# Fitting a nanobody to the side of a helix bundle

A patch of greasy side chains surrounded by charges poses two problems at once: a binder has to cover the hydrophobic surface and get along with the acids and bases at its rim. The site considered here, on a bacterial four helix bundle protein, was of this kind, with isoleucine, leucine and phenylalanine lying among aspartate, glutamate, lysine and arginine.

Target sequence: MKIKRFEDIIAWQKARELNINVFSIFAQHKNYGFRDQILRASLSIMNNIAEGFERQTNKEFIQFLYISKGSAAEVRSMLYLAKDFNYISENKFNELYDRVVEITKLISGFIKSL

Starting nanobody: QWQLVESGGGLVQAGGSLRLSCTASGFAVSDENMAWYRQTAGNEREWVAFITRGGDIYYAKSVKGRFTISRDNAKNTVYLQMNSLKPEDTAVYYCATKLNPYVRESIDHWGQGTPVTVSS

Predicted starting complex, target first:
């Protein structure tokens, strides 16, 4: 069945939810280098799904989905430092970590469905 | 041919629990991507939970932590355990098969639905 809109992709919907959370936590963060990197990585998850959807071929789309998956790994990597430096609580770390892992699994499953 | 029959709906107090069942005939639930959807009056059906052919499970944000999808391959049945029910969970609940579980609107077959009412 043909996908009509990138908004219908479950991984995109979950990535949007993650971005709302990440931005609410880090937008006013005082370590500007860390903030800018984690916000950029988080946005890239969501935006690479949308950009890849608008490409001509499924092969191109899959390439962008792998880039999105890489951006999810970048966020997950940075969450460890956010916890280590007490930028976020352990409870918030666990929540965000679980969300990123779920998105990674959704992207991987979606790639296999194409 | 393929059939999906939901049961277990009814009236329940807020904070209560219900277990919905979806019994399939004509195919094995283990071979398909199975989902629960729900529909409130005047709205489109929204996905609630799905279980892929490979056994991966996902939930909508609004129900995560309260609802559990499972399947019993011997009974050819998919369940939705609904705990900590809220009035906003009031809807008709539908069992469905999905062609692509990673896309909202990829439904192959629908059941007839089972109504759930959660009173305050």

All structures and binding effects described here were predicted, and none was measured. Residues are numbered sequentially along each chain, without an antibody numbering scheme. Each variant was compared with the parent sequence, meaning the best design up to that point.

In the starting model, the binder's CDR3 loop reached target residues I3, D8, I10, L106, G109, F110 and S113. CDR2 and the nearby framework met target I10, K14, E17, E102 and L106.

## The CDR3 and CDR2 loops

Y102I, in the binder's CDR3, was predicted to destabilize the complex severely. The tyrosine had rested against target L106, G109 and F110 while its backbone hydrogen-bonded to that of target I10. With isoleucine, the binder could not be placed reliably. Hydrophobicity alone was apparently insufficient, perhaps because a short, branched side chain cannot cover the same surface as a flat ring.

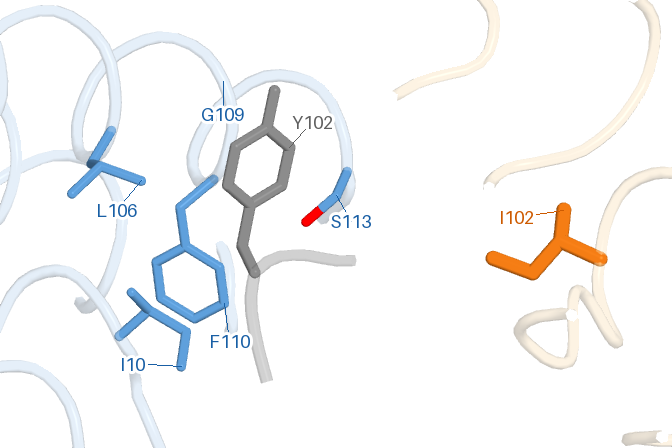
Binder Y102I superimposed on the parent's pose, with the old side chain gray, the new one orange, and target I10, L106, G109, F110 and S113 blue. Each close-up shows one of several predicted models, with close polar atoms joined by dashes; the text goes by what most predictions agree on, which may be fewer bonds.

I57T, in CDR2, left computed binding about where it was. Neither side chain kept up a contact with the target, which may be why the added polarity mattered so little. The parent sequence retained isoleucine.

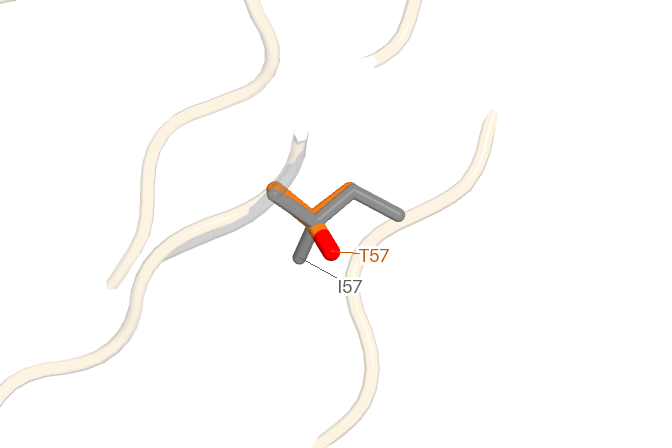
Binder I57T, with no target residue near enough to draw.

With L99G in CDR3, computed binding went down sharply. The leucine had only grazed target M1, yet the variant had no dependable binding arrangement. So faint a contact hardly explains the loss, although glycine may have made the loop too flexible.

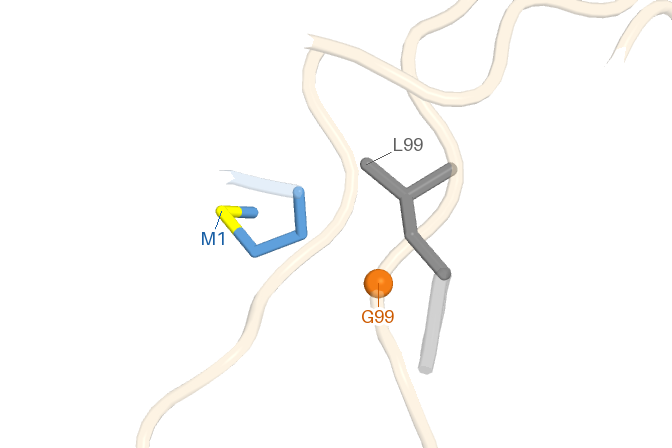
Binder L99G beside target M1.

The CDR2 pair Y58P and Y59R was far inferior by the score. Binder Y58 had leaned on target E102 and L106, and the backbone of binder Y59 had hydrogen-bonded to target K14. The variant's position on the target was uncertain. Proline both removes the ring and restricts the backbone, but its effect could not be separated from that of the new arginine.

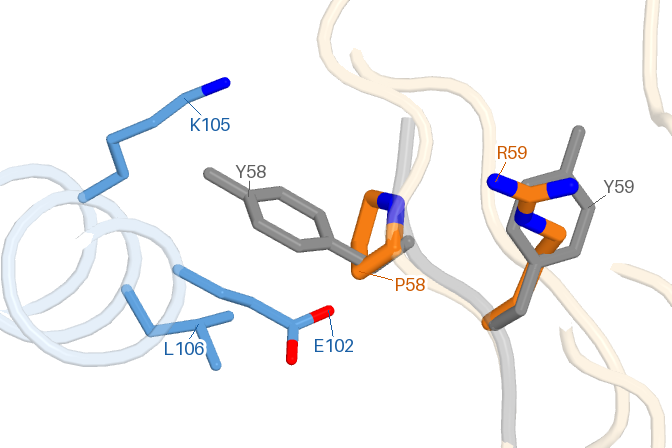
Binder Y58P and Y59R overlaid on the parent's pose, with target E102, K105 and L106.

V103N, back in CDR3, was expected to give a much weaker binder. Valine had nestled against target I3 and D8, and no trustworthy placement emerged with asparagine. An amide is costly to take out of water unless it finds hydrogen-bond partners, which this spot may not have offered.

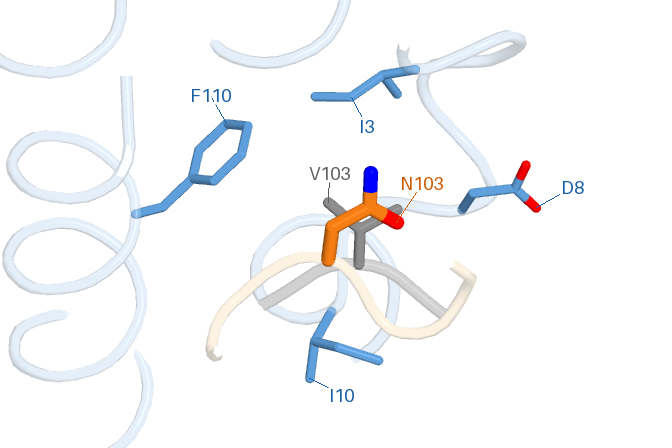
Binder V103N in the parent's pose, among target I3, D8, I10 and F110.

## CDR3 and the target's N-terminal loop

R104A was predicted to stabilize the complex greatly. This CDR3 arginine had formed a salt bridge with target D8, but it also sat near the positive charge of target R5. Alanine gave up the bridge while keeping the backbone hydrogen bond and close contact with D8, and binder W47 gained a hydrogen bond to target Q13. Relief from repulsion or crowding plausibly outweighed the lost ion pair, a reminder to judge a salt bridge together with its neighbours. R104A entered the parent sequence.

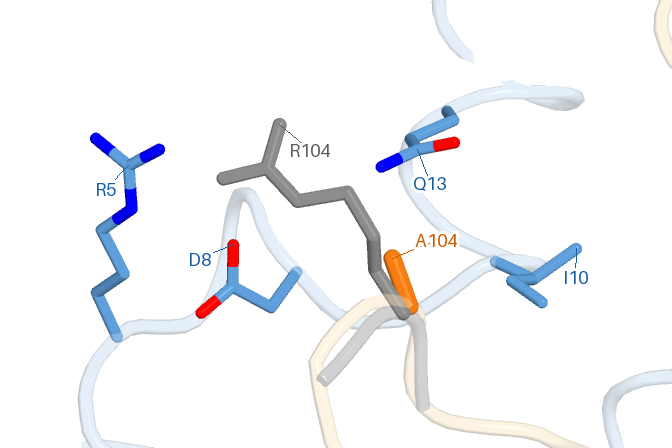
Binder R104A with target R5, D8, I10 and Q13.

Computed binding went up with I107V, further along CDR3, and this mutation was also kept. Neither residue touched the target consistently, but binder V103 gained a contact with target M1. Trimming one carbon may have let the loop settle differently.

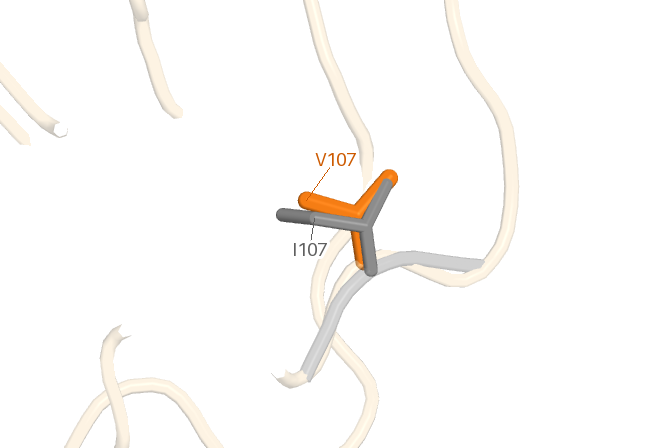
Binder I107V, with no target residue within drawing range.

The V103T variant was inferior by the score. In the parent, valine reached target M1, I3, D8 and F110, whereas threonine held on to I3 alone. The two have nearly the same shape, with a hydroxyl replacing a methyl, so this result and the asparagine both suggested a preference for a nonpolar side chain.

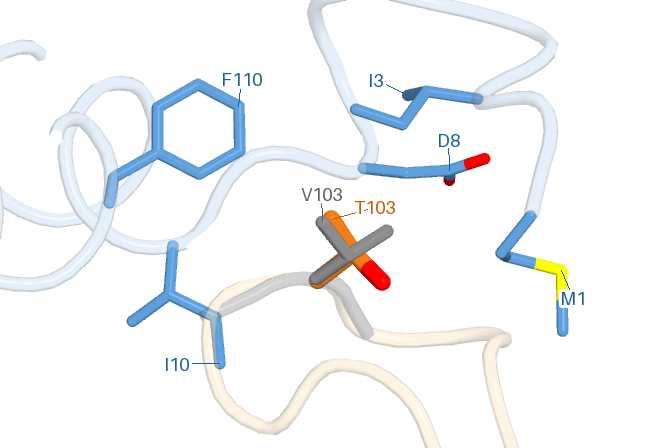
Binder V103T with target M1, I3, D8, I10 and F110.

## Against the target's C-terminal helix

Together, Y58F and Y102F were predicted to destabilize the complex substantially. At binder position 58, the ring stayed on target L106 but exchanged target E102 for K105. Binder F102 preserved the backbone bond to target I10 and the contacts with L106, G109 and F110. These modest changes did not account for so large a drop, and this variant alone could not show which missing hydroxyl mattered.

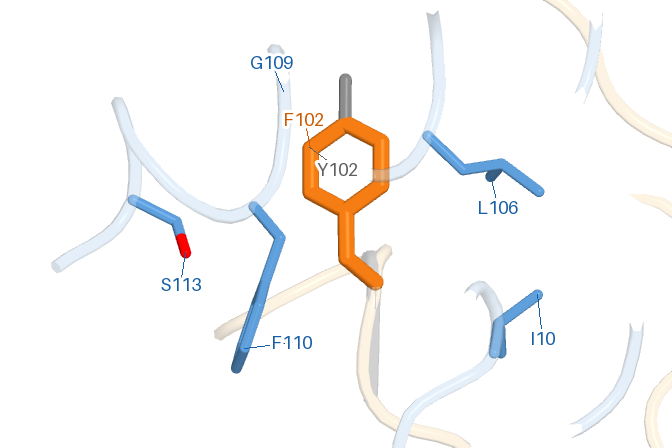
Binder Y102F with target I10, L106, G109, F110 and S113.

Y102N sent computed binding steeply down. The ring that had covered target L106, G109 and F110 was gone, and the complex could no longer be modelled with confidence. A small polar group seemed no better a substitute for tyrosine than isoleucine had been.

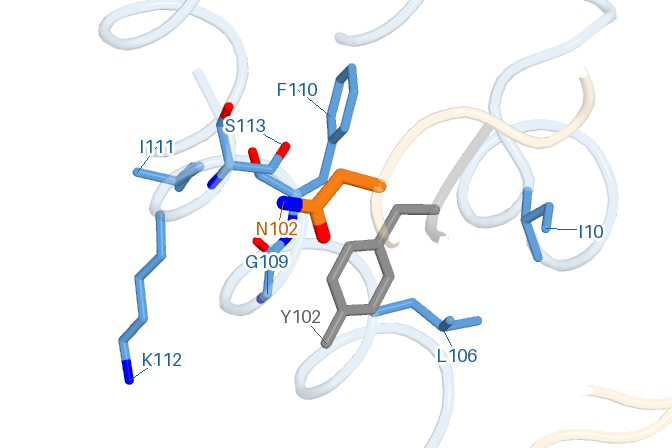
Binder Y102N superimposed on the parent's pose, with target residues including I10, L106, G109 and F110.

A variant carrying Y102E and S106T, both in CDR3, was expected to be a far weaker binder. Binder S106 had touched target M1, and Y102 had covered the hydrophobic patch, but the new arrangement was too uncertain to assign contacts. A carboxylate on that patch would probably be unfavorable, though the threonine may have contributed too.

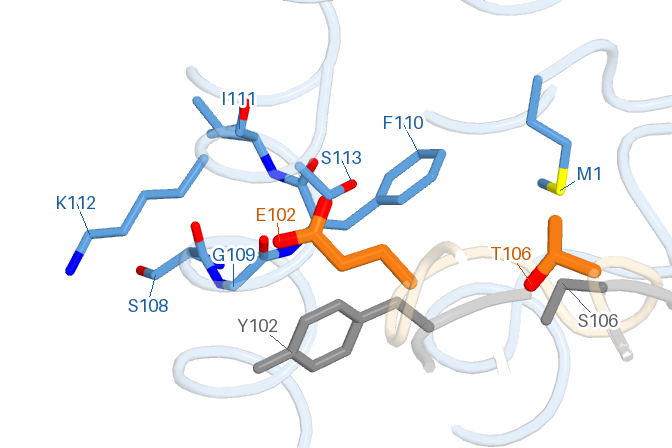
Binder Y102E and S106T in the parent's pose, with target M1 and S108 through S113.

## The charged rim

R53K in CDR2, combined with E105T in CDR3, was superior by the score. Binder position 53 had no lasting target contact with either side chain. Binder E105 had pressed against target D8, putting two negative charges together, while threonine kept the contact and made a hydrogen bond to it. Trading repulsion for a hydrogen bond is an appealing explanation, but neither mutation was tested alone. Both were carried forward.

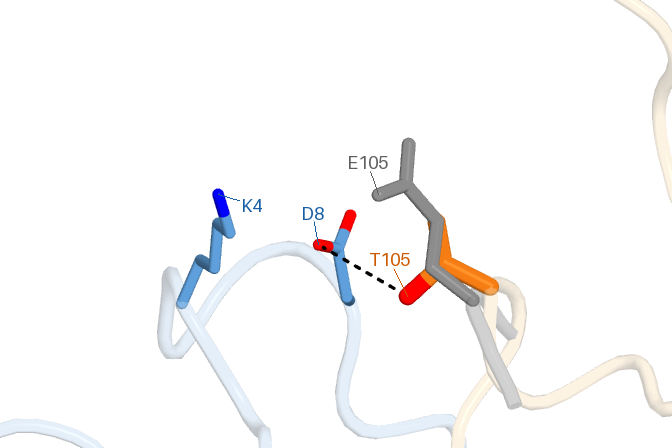
Binder E105T beside target K4 and D8.

## Around target I10 and L106

F50A with Y58V, both in CDR2, lowered computed binding a great deal. Alanine lost the phenylalanine's contact with target I10, and valine reached target L106 but no longer E102. Elsewhere, binder W47 lost its hold on target Q13 and K14, and binder A104 no longer fitted closely against target D8. Shrinking both rings appeared to loosen the wider interface.

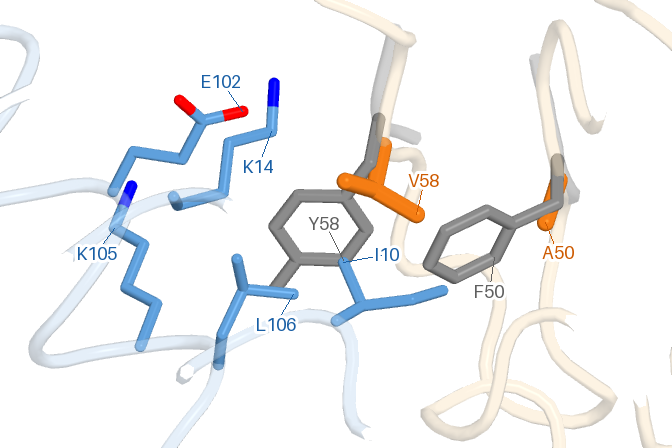
Binder F50A and Y58V with target I10, K14, E102, K105 and L106.

Y58W was expected to make a weaker binder. Tryptophan kept target E102 and L106 and added K105, while binder K61 gained a contact with target R99. The contacts therefore did not explain the decline, though the larger ring may have fitted less comfortably.

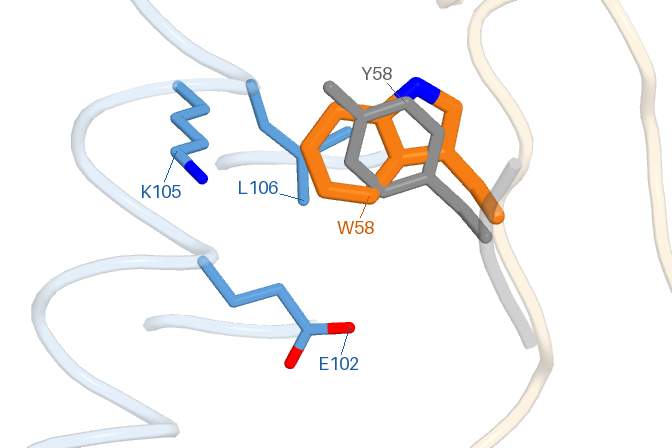
Binder Y58W against target E102, K105 and L106.

In CDR3, V103P was predicted to destabilize the complex markedly. Valine had lain against target I3, D8 and F110, and the proline variant found no convincing position. Although nonpolar, proline constrains the main chain, and here it fell between binder Y102 and A104, whose backbones both hydrogen-bonded to the target. It may have distorted that stretch.

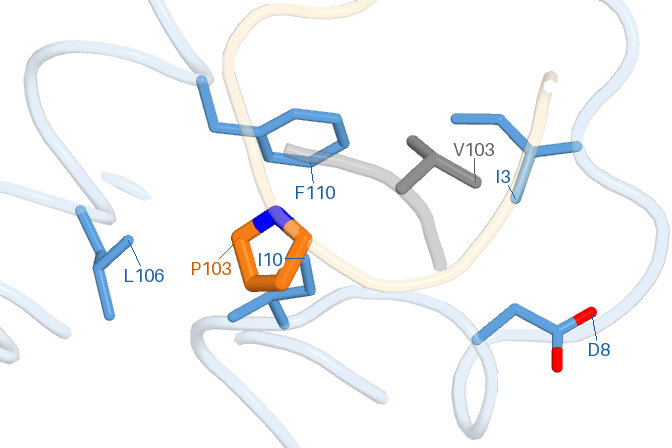
Binder V103P overlaid on the parent's pose, with target I3, D8, I10, L106 and F110.

Pairing Y59M in CDR2 with P101I in CDR3 gave a variant that was much inferior by the score. Binder position 59 kept its backbone bond to target K14, and position 101 still only brushed target I10. The contacts offered no explanation, but either original residue might have helped hold its loop in shape.

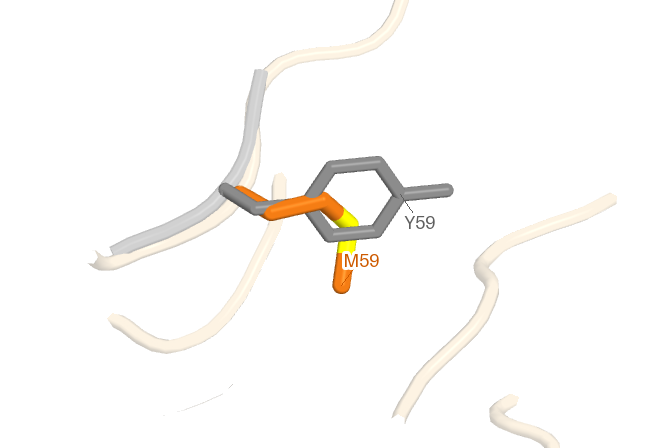
Binder Y59M, with no target residue close enough to show.

Y58F alone made essentially no difference to computed binding, and the parent sequence kept its tyrosine. Phenylalanine maintained the contacts with target E102 and L106 and added K105, so the hydroxyl looked dispensable here. This cast suspicion on Y102F in the earlier double phenylalanine variant, although the parent had changed in between.

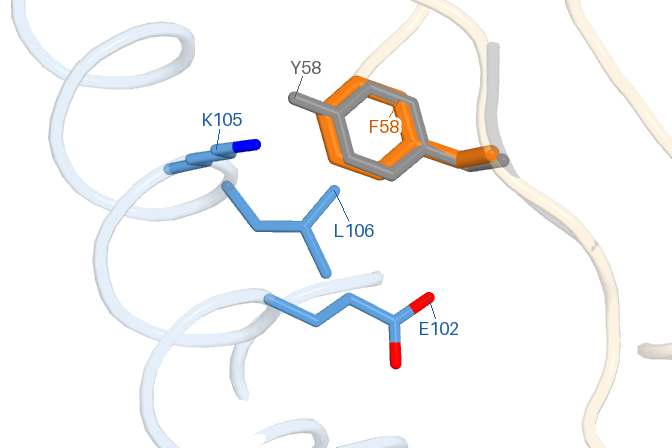
Binder Y58F against target E102, K105 and L106.

With Y102F and A104I in CDR3, computed binding fell a long way. Binder F102 kept the tyrosine's contacts and added target S113. Binder I104 retained the backbone bond to target D8, but its side chain lay against I10 and Q13 instead. In CDR2, D56 gained a salt bridge to target K112, the I57 backbone hydrogen-bonded to target K105, and Y58 moved from target E102 to K105. Meanwhile, binder W47 lost its bond to target Q13, and binder F50 parted from target I10. The binder seemed to have shifted into a less favorable fit, for which either mutation or both could have been responsible.

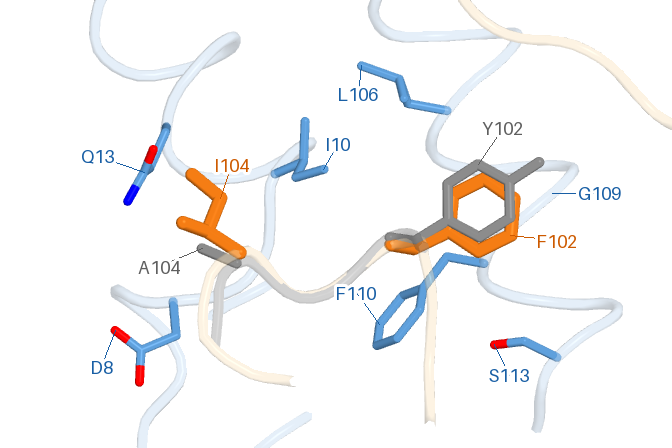
Binder Y102F and A104I with target D8, I10, Q13, L106, G109, F110 and S113.

## The whole interface

The best design combined R53K, R104A, E105T and I107V. It was expected to be a much stronger binder than the starting nanobody, and its interface was modelled with confidence.

Final sequence: QWQLVESGGGLVQAGGSLRLSCTASGFAVSDENMAWYRQTAGNEREWVAFITKGGDIYYAKSVKGRFTISRDNAKNTVYLQMNSLKPEDTAVYYCATKLNPYVATSVDHWGQGTPVTVSS

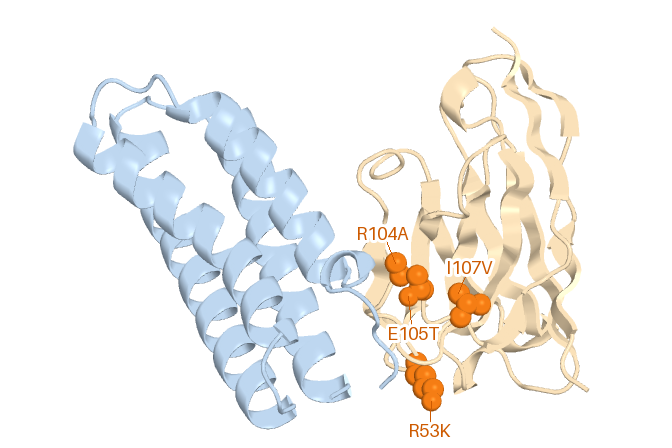
The final complex, with the target pale blue, the binder pale orange, and side chains that differ from the start as orange spheres.

At the centre of this site, the predictions favored tyrosine at binder position 102, lying over target L106, G109 and F110, and valine at 103, against target I3, D8 and F110. Backbone hydrogen bonds to target I10 and D8 flanked that valine. In CDR2, tyrosine or phenylalanine suited position 58 better than tryptophan did, while binder F50 and framework W47 covered target I10, though neither was tested individually.

At the rim near target R5 and D8, the favored side chains were small and uncharged: alanine at binder position 104 and, tested only alongside R53K, threonine at 105. Away from direct contact, valine was preferred to isoleucine at 107.

The predictions argued against replacing binder Y102, putting a polar residue or proline at 103, shrinking the rings at 50 and 58 together, and placing like charges side by side near target R5 and D8. They also called for care with residues such as binder L99, which scarcely met the target but may have supported the loop that did.